# Side-chain edits in a minibinder against a DUF2267 protein

The target is a DUF2267 domain-containing protein from Pseudomonadaceae.

Target sequence: MPRQVDVLSKSVQQTSIWLDEVTELLETDDKETAYQALRAVLMCVRDRIGVDNAAHLAAQLPVLIRGVFYDGFHPAAEPSRERTREAFLTKIHGSVTNLGVDSEKAARAVLEVMARHIDPHETEKVAGMFPAELRDLWPDRSRLH

Starting binder sequence: DIYDFLKNIILESLQGYREIVEQLIDEAKKDPKNREDYKKLYQELRKDLKELLDLYRYLSEDD

The predicted pose of the binder on its target:
Amino acid sequence: MPRQVDVLSKSVQQTSIWLDEVTELLETDDKETAYQALRAVLMCVRDRIGVDNAAHLAAQLPVLIRGVFYDGFHPAAEPSRERTREAFLTKIHGSVTNLGVDSEKAARAVLEVMARHIDPHETEKVAGMFPAELRDLWPDRSRLH
Amino acid sequence: DIYDFLKNIILESLQGYREIVEQLIDEAKKDPKNREDYKKLYQELRKDLKELLDLYRYLSEDD
């Protein structure tokens, strides 16, 4: 049976779709840049919504991305509590600065892609756990599916 | 090049699953009140871990 150039599992195909969409929104053709942005933003979201909500969100991620989402996660830790955009983006900045990506652009791109693929109700629940200053990073509710 | 990129993502994903599975086992021991919730999540993620290990081995054998 011939091998396909793309990966043999549905999860790798779905991961490629997510990365292509992130590259488009970041206006880059560098898949490594898109991956690092995706990883950094998802980890920041993971750390502020608590273990139950993180597990619910993760269940809607492609299996490959889900594992990355859990890397370094401490399920019993207190959720992070950044209140300002600057404090939140600082957490992303360290992961993307060497790649030449603006941290706010990275956050907006990844949250947009996440909202495209995840149940709108789940997206609204997760976004609602963010303070008002940070909710502007999430796509406008009128543009959600 | 694309093959190496995908293998690196798979390795980081495997690390994530391995670590959370270990954390959930430890938390289930420490927190009897939430033990069943931790065990349920552990069992779901263990299946994902096995699937990804098989994929990684398959990709590595073609080198």
């Amino acid at each position: 049976m011939p091998r396909q150039v793309d990966v043999l599992s549905k999860s790798v195909q779905q991961t490629s779709i997510w990365l292509d969409e992130v590259t488009e929104l970041l206006e880059t053709d560098d898949k490594e840049t898109a991956y690092q942005a995706l990883r950094a933003v998802l980890m920041c979201v993971r750390d502020r919504i608590g273990v139950d909500n993180a597990a619910h969100l993760a269940a809607q991620l492609p299996v490959l991305i889900r594992g990355v989402f859990y890397d370094g996660f401490h399920p019993a830790a207190e959720p992070s509590r950044e209140r300002t955009r600057e404090a939140f983006l600082t957490k992303i900045h360290g992961s993307v600065t060497n790649l030449g990506v603006d941290s706010e652009k990275a956050a907006r791109a990844v949250l947009e892609v996440m909202a495209r693929h995840i149940d709108p109700h789940e997206t609204e629940k997760v976004a609602g756990m963010f303070p008002a200053e940070l909710r502007d990073l999430w796509p406008d509710r009128s543009r959600l599916h | 090049d694309i093959y190496d990129f995908l293998k690196n993502i798979i390795l980081e994903s495997l690390q994530g699953y391995r670590e959370i599975v270990e954390q959930l086992i430890d938390e289930a021991k420490k927190d009897p009140k939430n033990r069943e919730d931790y065990k349920k999540l552990y069992q779901e993620l263990r299946k994902d871990l096995k699937e990804l290990l098989d994929l990684y081995r398959y990709l590595s054998e073609d080198d």

All structures and binding effects described here are inferred by computation, not observed in experiments.

## 1. Positions 6, 9 and 62

The starting binder, the first template, receives isoleucine in place of Leu6, leucine in place of Ile9 and glutamate in place of Asp62. Leu6 touches target Val12, Ile9 meets target Tyr35 and Leu64, and Asp62 has no stable partner.

Predicted affinity is essentially unchanged, and the template stays. Ile6 keeps target Val12, Leu9 keeps only Tyr35, and Glu62 remains free. These conservative exchanges probably preserve enough of the hydrophobic surface.

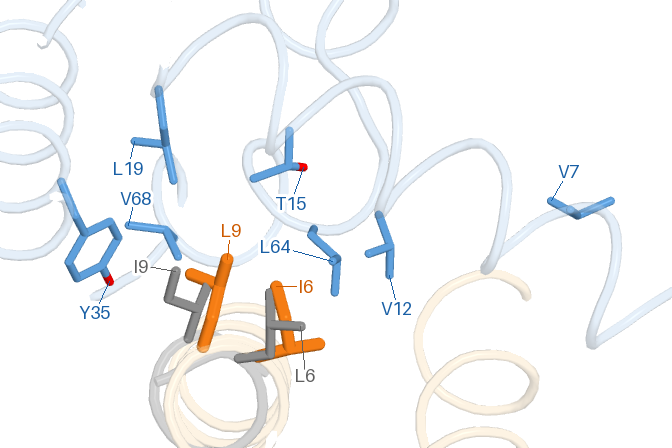
Leucine in place of Ile9 and isoleucine in place of Leu6 near target Val12, Tyr35 and Leu64, with old side chains gray, new ones orange and target residues blue. Only one of the repeated predictions is pictured each time, with dashes for its possible hydrogen bonds; the discussion ignores those that don't recur across predictions.

## 2. Positions 13, 15, 19 and 24

This mutant has threonine in place of Ser13, tryptophan in place of Gln15, aspartate in place of Glu19 and phenylalanine in place of Leu24. Ser13 and Glu19 hydrogen-bond to the target backbone at Leu64 and Gly72, respectively. Gln15 touches target Asp71, and Leu24 grazes Pro75.

The edits are predicted to weaken binding. Phe24 rests on target Pro75, but Trp15 and Asp19 find no partner. Thr13 touches target Gly67 and Val68 without the serine's hydrogen bond, so lost polar anchoring may contribute.

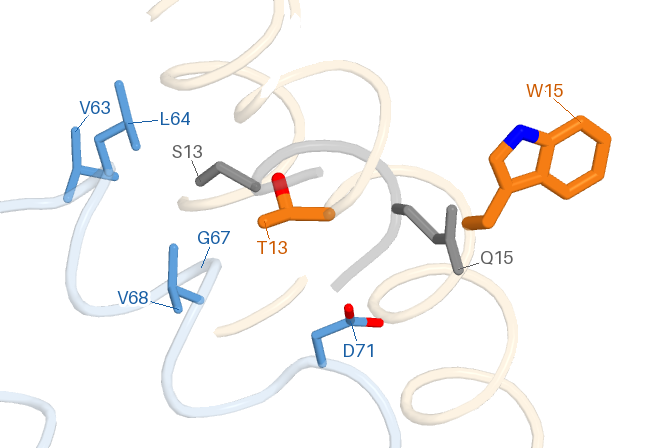
Threonine in place of Ser13 and tryptophan in place of Gln15, with target Leu64, Gly67, Val68 and Asp71.

## 3. Positions 6, 15 and 17

The first helix takes methionine in place of Leu6, arginine in place of Gln15 and methionine in place of Tyr17. Leu6 touches target Val12 and Gln15 touches Asp71, while Tyr17 lies against Arg66 and Gly67 and hydrogen-bonds to the Val63 backbone.

The predicted effect is positive, and this mutant becomes the template. Arg15 forms a salt bridge with target Asp71, despite the nearby positive Arg39. Met6 additionally reaches target Thr15, and Met17 gives up the hydrogen bond but adds Tyr70. Charge pairing and flexible nonpolar chains may both help.

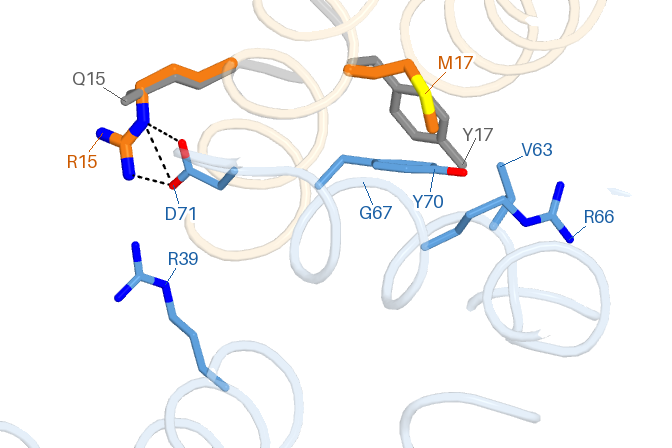
Methionine in place of Tyr17 and arginine in place of Gln15, with target Arg39, Arg66, Tyr70 and Asp71.

## 4. Positions 5, 15, 20 and 41

The edits are leucine in place of Phe5, glutamine in place of Arg15, glutamine in place of Ile20 and isoleucine in place of Leu41. Phe5 sits among target Leu19, Lys31, Glu32 and Tyr35. Arg15 pairs with target Asp71, Ile20 covers Tyr70 and Pro75, and Leu41 touches Ala55.

Predicted affinity is lower. Leu5 loses target Leu19 and Tyr35, and Gln15 makes no lasting contact. Gln20 bonds to the target backbone at Tyr70 and Phe73, and Ile41 adds Tyr70, but these gains apparently fail to compensate.

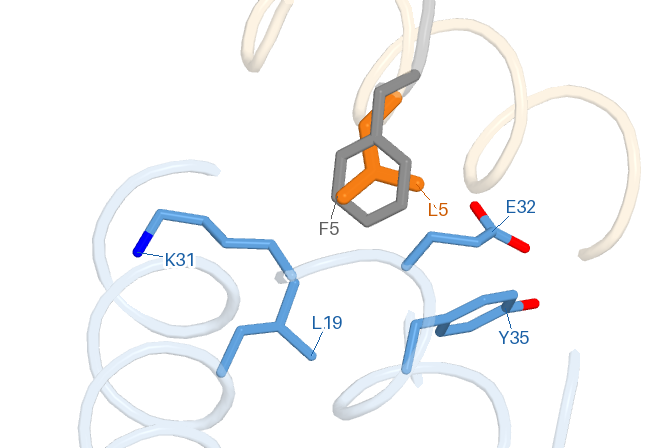
Leucine in place of Phe5, with target Leu19, Lys31, Glu32 and Tyr35.

## 5. Positions 12, 24, 45 and 55

Here the binder carries aspartate in place of Glu12, threonine in place of Leu24, aspartate in place of Leu45 and isoleucine in place of Leu55. Glu12 hydrogen-bonds to target Tyr35 and forms a salt bridge with Arg39. Leu24 touches target Pro75, Leu45 touches Tyr70, and Leu55 meets Leu8, Val12 and Leu64.

The combination is predicted to destabilize the complex severely. Asp12 keeps the hydrogen bond but loses the bridge and lies near the target's like-charged Asp71. Thr24 and Asp45 largely abandon their partners, and Ile55 loses target Val12. Poorer charge pairing and reduced nonpolar contact plausibly add up.

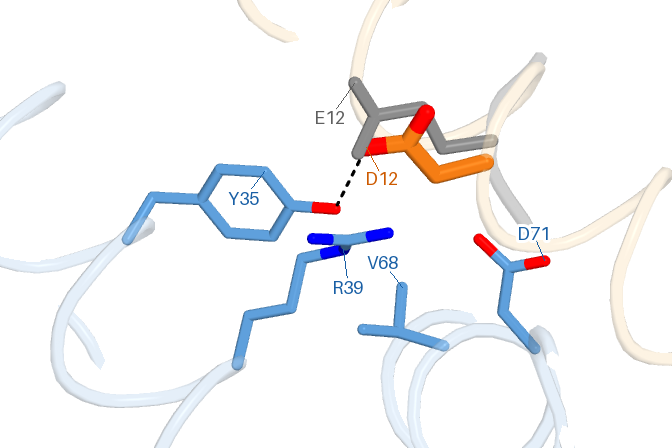
Aspartate in place of Glu12, with target Tyr35, Arg39 and Asp71.

## 6. Positions 13, 41 and 55

This mutant introduces methionine in place of Ser13, tyrosine in place of Leu41 and tryptophan in place of Leu55. Ser13 bonds to the target backbone at Leu64 and Gly67. Leu41 touches target Ala55, and Leu55 meets Leu8, Val12 and Leu64.

The predicted effect is strongly negative. The binder cannot be placed reliably, so no contacts explain the result. Every edit adds bulk, and crowding at the closely held position 13 or at 55 is one possibility.

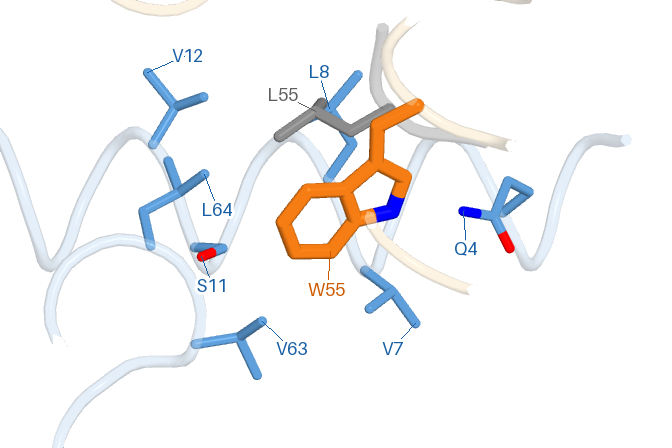
Tryptophan in place of Leu55, with target Leu8, Val12 and Leu64.

## 7. Positions 9, 12, 41 and 51

The template receives methionine in place of Ile9, aspartate in place of Glu12, proline in place of Leu41 and isoleucine in place of Glu51. Ile9 touches target Tyr35 and Leu64, Glu12 engages Tyr35 and Arg39, Leu41 touches Ala55, and Glu51 touches Val63.

Binding is predicted to weaken. Met9 adds target Thr15, and Ile51 shifts to Val7. Asp12 keeps the hydrogen bond and salt bridge this time, but again approaches target Asp71. That repulsion may matter, as may Pro41, which loses contact and could distort the second helix.

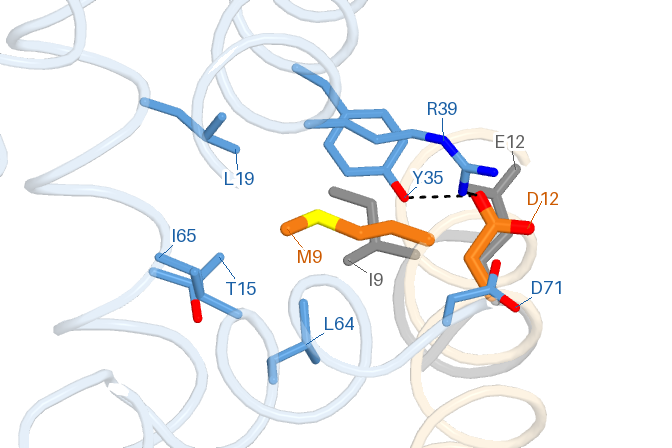
Methionine in place of Ile9 and aspartate in place of Glu12, with target Thr15, Tyr35, Arg39 and Asp71.

## 8. Positions 15, 20, 41 and 55

The edits are tyrosine in place of Arg15, valine in place of Ile20, phenylalanine in place of Leu41 and arginine in place of Leu55. The old residues contact, respectively, target Asp71, the Tyr70 and Pro75 pair, Ala55, and the Leu8, Val12 and Leu64 patch.

Predicted affinity is much lower. Tyr15 only brushes target Asp71, and Val20 loses Pro75. Arg55 pairs with target Asp6 but leaves Val12 and Leu64, while Phe41 adds Val51. The new interactions seem a poor exchange for the original bridge and hydrophobic packing.

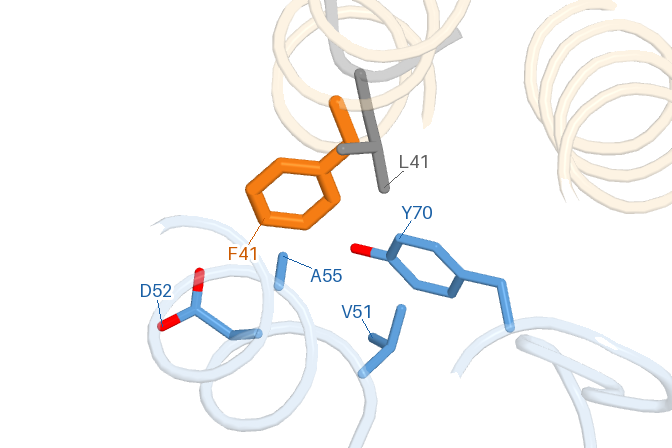
Phenylalanine in place of Leu41, with target Val51, Asp52, Ala55 and Tyr70.

## 9. Positions 12, 23 and 27

This mutant has methionine in place of Glu12, leucine in place of Gln23 and lysine in place of Glu27. Glu12 engages target Tyr35 and Arg39. Gln23 touches target Pro75 and hydrogen-bonds to His74 and the Phe73 backbone, and Glu27 touches Ala76.

These edits are predicted to weaken binding greatly. Met12 makes only glancing contacts, Leu23 keeps just target Pro75, and Lys27 disengages. Neither nonpolar replacement can reproduce the polar bonds, a likely cost.

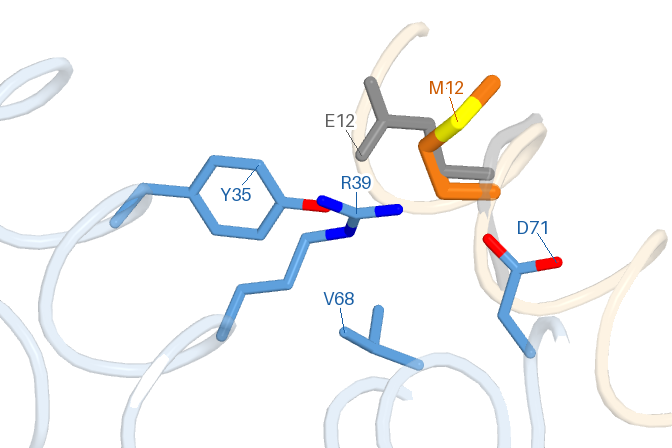
Methionine in place of Glu12, with target Tyr35, Arg39, Val68 and Asp71.

## 10. Positions 5, 23 and 54

The binder takes tyrosine in place of Phe5, aspartate in place of Gln23 and glycine in place of Asp54. Phe5 contacts target Leu19, Lys31, Glu32 and Tyr35, Gln23 engages the loop from Phe73 to Pro75, and Asp54 grazes Leu8.

The predicted effect is neutral, leaving the template as it is. Tyr5 keeps only target Lys31, Asp23 keeps only Pro75, and Gly54 touches nothing. The contacts do not explain this tolerance, which suggests that the lost ones are not essential.

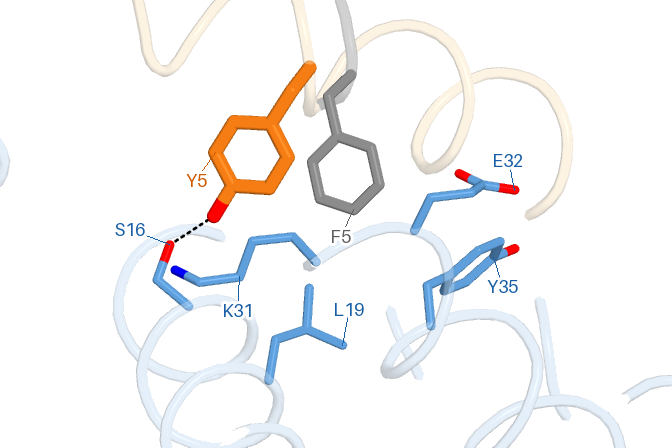
Tyrosine in place of Phe5, with target Leu19, Lys31, Glu32 and Tyr35.

## 11. Positions 6, 12 and 51

Here the edits are leucine in place of Met6, phenylalanine in place of Glu12 and valine in place of Glu51. Met6 touches target Val12 and Thr15, Glu12 engages Tyr35 and Arg39, and Glu51 touches Val63.

The mutant is predicted to destabilize the complex. Leu6 loses target Thr15, and Val51 scarcely reaches the target. Phe12 lies against target Tyr35, but ring contact is probably no substitute for the carboxylate's hydrogen bond and charge.

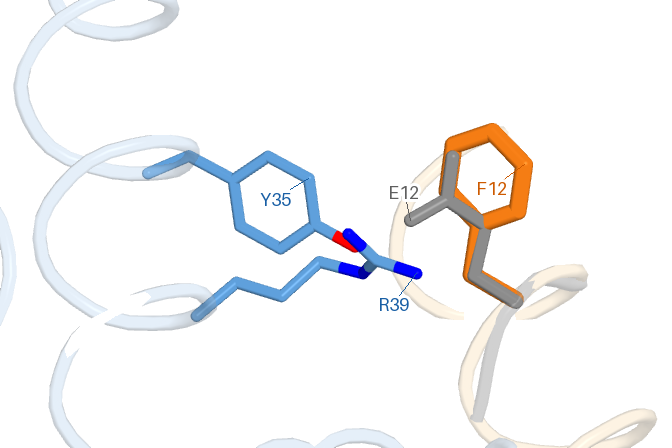
Phenylalanine in place of Glu12, with target Tyr35 and Arg39.

## 12. Positions 9, 15, 16 and 23

The first helix receives methionine in place of Ile9, lysine in place of Arg15, tyrosine in place of Gly16 and arginine in place of Gln23. Ile9 touches target Tyr35 and Leu64, and Arg15 pairs with Asp71. Gly16 skims target Gly67, Tyr70 and Asp71, while Gln23 bonds to Phe73 and His74.

The predicted effect is negative. Met9 keeps its partners and Arg23 the hydrogen bonds, but Lys15 forms no bridge. Tyr16 presses against target Asp71, and the binder's unedited Glu12 loses Tyr35 and Arg39. The ring at position 16 may disrupt this polar network.

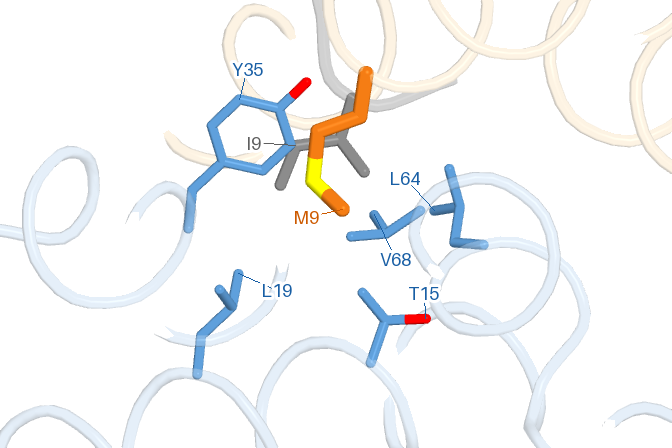
Methionine in place of Ile9, with target Thr15, Leu19, Tyr35 and Leu64.

## 13. Positions 12, 27 and 48

This mutant carries aspartate in place of Glu12, aspartate in place of Glu27 and tyrosine in place of Asp48. Glu12 engages target Tyr35 and Arg39, Glu27 touches Ala76, and Asp48 touches Val63 and forms a salt bridge with Arg66.

Predicted affinity falls far below the template's. Asp27 bonds to the target backbone at Ala76, and Tyr48 at Val63 and Gly67, but Asp12 hardly reaches Tyr35. Losing the bridges to target Arg39 and Arg66 probably outweighs the new hydrogen bonds.

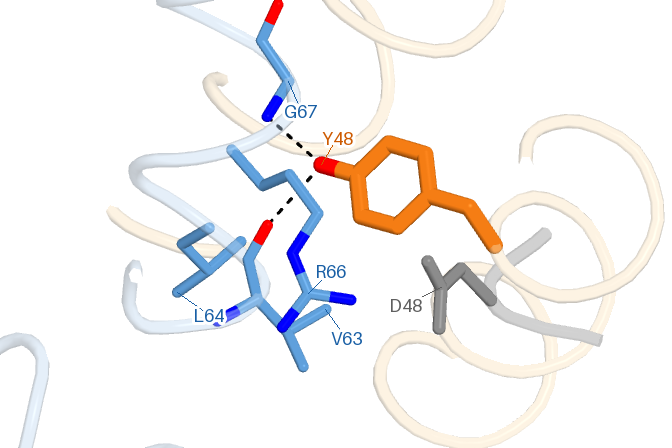
Tyrosine in place of Asp48, with target Val63, Arg66 and Gly67.

## 14. Positions 12, 54 and 55

The edits are lysine in place of Glu12, glutamate in place of Asp54 and glutamine in place of Leu55. Glu12 engages target Tyr35 and Arg39, Asp54 grazes Leu8, and Leu55 meets Leu8, Val12 and Leu64.

Binding is predicted to be weaker. Lys12 touches target Tyr35 but cannot pair with Arg39, and Glu54 is free. Gln55 bonds to the target backbone at Gln4, Val7 and Leu8 while leaving Val12 and Leu64. Both the charge reversal and the thinner hydrophobic contact could contribute.

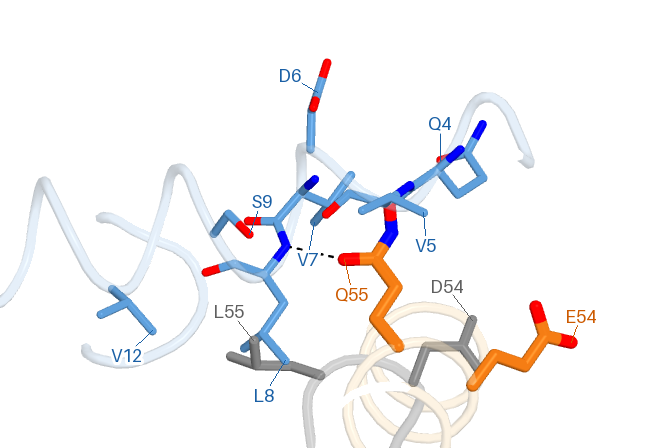
Glutamine in place of Leu55 and glutamate in place of Asp54, with target Gln4, Val7, Leu8 and Val12.

## 15. Positions 6, 9 and 48

The template takes tyrosine in place of Met6, leucine in place of Ile9 and tryptophan in place of Asp48. Met6 touches target Val12 and Thr15, Ile9 touches Tyr35 and Leu64, and Asp48 pairs with Arg66.

The changes are predicted to destabilize the complex. Tyr6 adds target Leu64, Leu9 keeps its partners, and Trp48 trades the salt bridge for packing and a bond to the target's Val63 backbone. The binder shifts, and its Phe5 loses target Lys31, Glu32 and Tyr35, perhaps because the larger rings displace the helices.

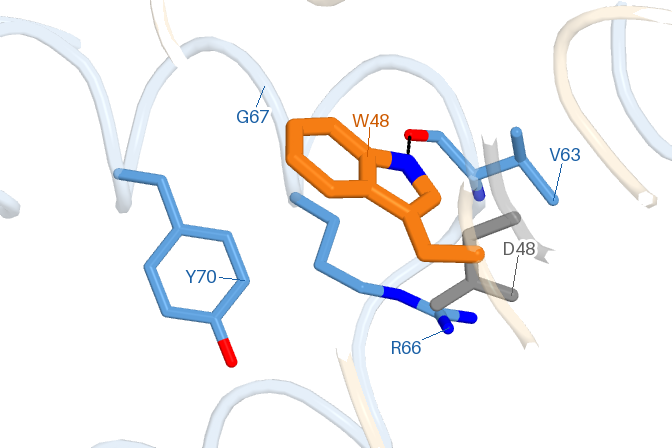
Tryptophan in place of Asp48, with target Val63, Arg66, Gly67 and Tyr70.

## 16. Positions 5, 24 and 52

This mutant has tryptophan in place of Phe5, phenylalanine in place of Leu24 and tyrosine in place of Leu52. Phe5 contacts target Leu19, Lys31, Glu32 and Tyr35, Leu24 touches Pro75, and Leu52 covers Val63 and Leu64.

The predicted effect is large and negative. Trp5 keeps only target Leu19 and Tyr35, and Phe24 disengages. Tyr52 bonds to the target backbone at Val63 and Gly67, but both it and the binder's Ser13 lose target Leu64. Crowding near the serine is a plausible cause.

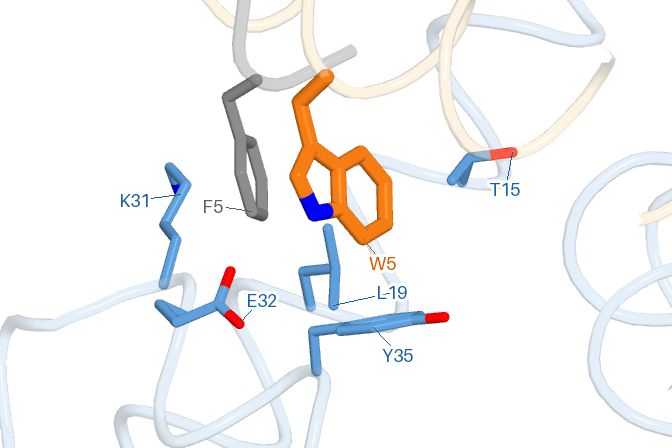
Tryptophan in place of Phe5, with target Leu19, Lys31, Glu32 and Tyr35.

## 17. Positions 37, 41, 55 and 58

The second helix receives lysine in place of Asp37, tyrosine in place of Leu41, isoleucine in place of Leu55 and phenylalanine in place of Tyr58. Asp37 has no stable partner, Leu41 touches target Ala55, Leu55 meets Leu8, Val12 and Leu64, and Tyr58 touches Val5.

The edits are predicted to strengthen binding and are all carried forward. Lys37 forms a salt bridge with target Asp52, and Tyr41 hydrogen-bonds to the same residue while keeping Ala55. Ile55 loses target Val12, and Phe58 makes only light contact, so engaging Asp52 is the likeliest benefit, although no edit is isolated. Tyr41 and Ile55 each appear earlier in poorly scoring mutants, showing how combinations obscure individual effects.

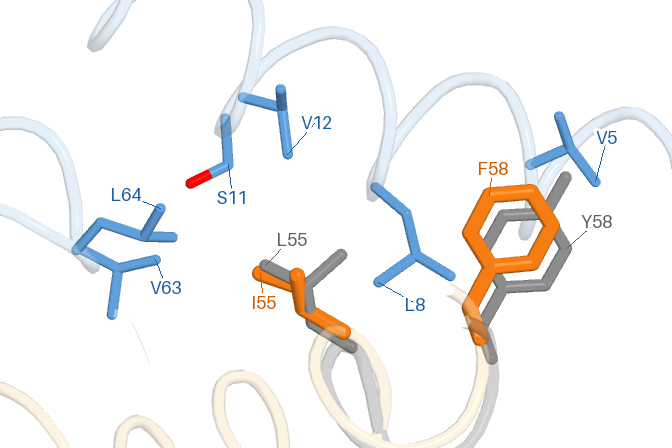
Isoleucine in place of Leu55 and phenylalanine in place of Tyr58, with target Val5, Leu8, Val12 and Leu64.

## The resulting design and the target's preferences

The best design combines the edits of mutants 3 and 17. Its interface is confidently modelled, and its predicted affinity is higher than the starting binder's.

Final binder sequence: DIYDFMKNIILESLRGMREIVEQLIDEAKKDPKNREKYKKYYQELRKDLKELLDIYRFLSEDD

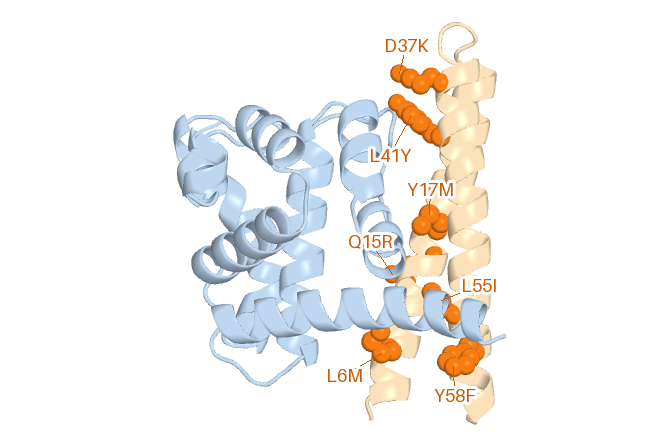
The final complex, with the target pale blue, the binder pale orange and side chains that differ from the start as orange spheres.

The predictions favor complementary charges around a closely fitted hydrophobic center. Binder Glu12 serves target Tyr35 and Arg39, and every mutant replacing it is predicted to bind more weakly, even with aspartate. Arginine is favored at binder position 15 for target Asp71, aspartate at 48 for Arg66, and lysine at 37 with tyrosine at 41 for Asp52.

Moderately sized nonpolar side chains suit the remaining surface. Binder positions 6, 9, 10, 52 and 55 cover target Leu8, Val12, Tyr35, Val63 and Leu64, while 17, 20, 24 and 45 cover Arg66, Tyr70 and Pro75. Phenylalanine suits binder position 5, with tyrosine apparently tolerated. A small hydrogen-bonding serine is favored at 13, against the target backbone.

Since all edits come in groups, these preferences remain inferences. The predictions argue against added bulk at binder positions 13, 16, 48 and 52, polar residues at 45 and 55, proline within a helix, and giving up established salt bridges for packing or backbone hydrogen bonds.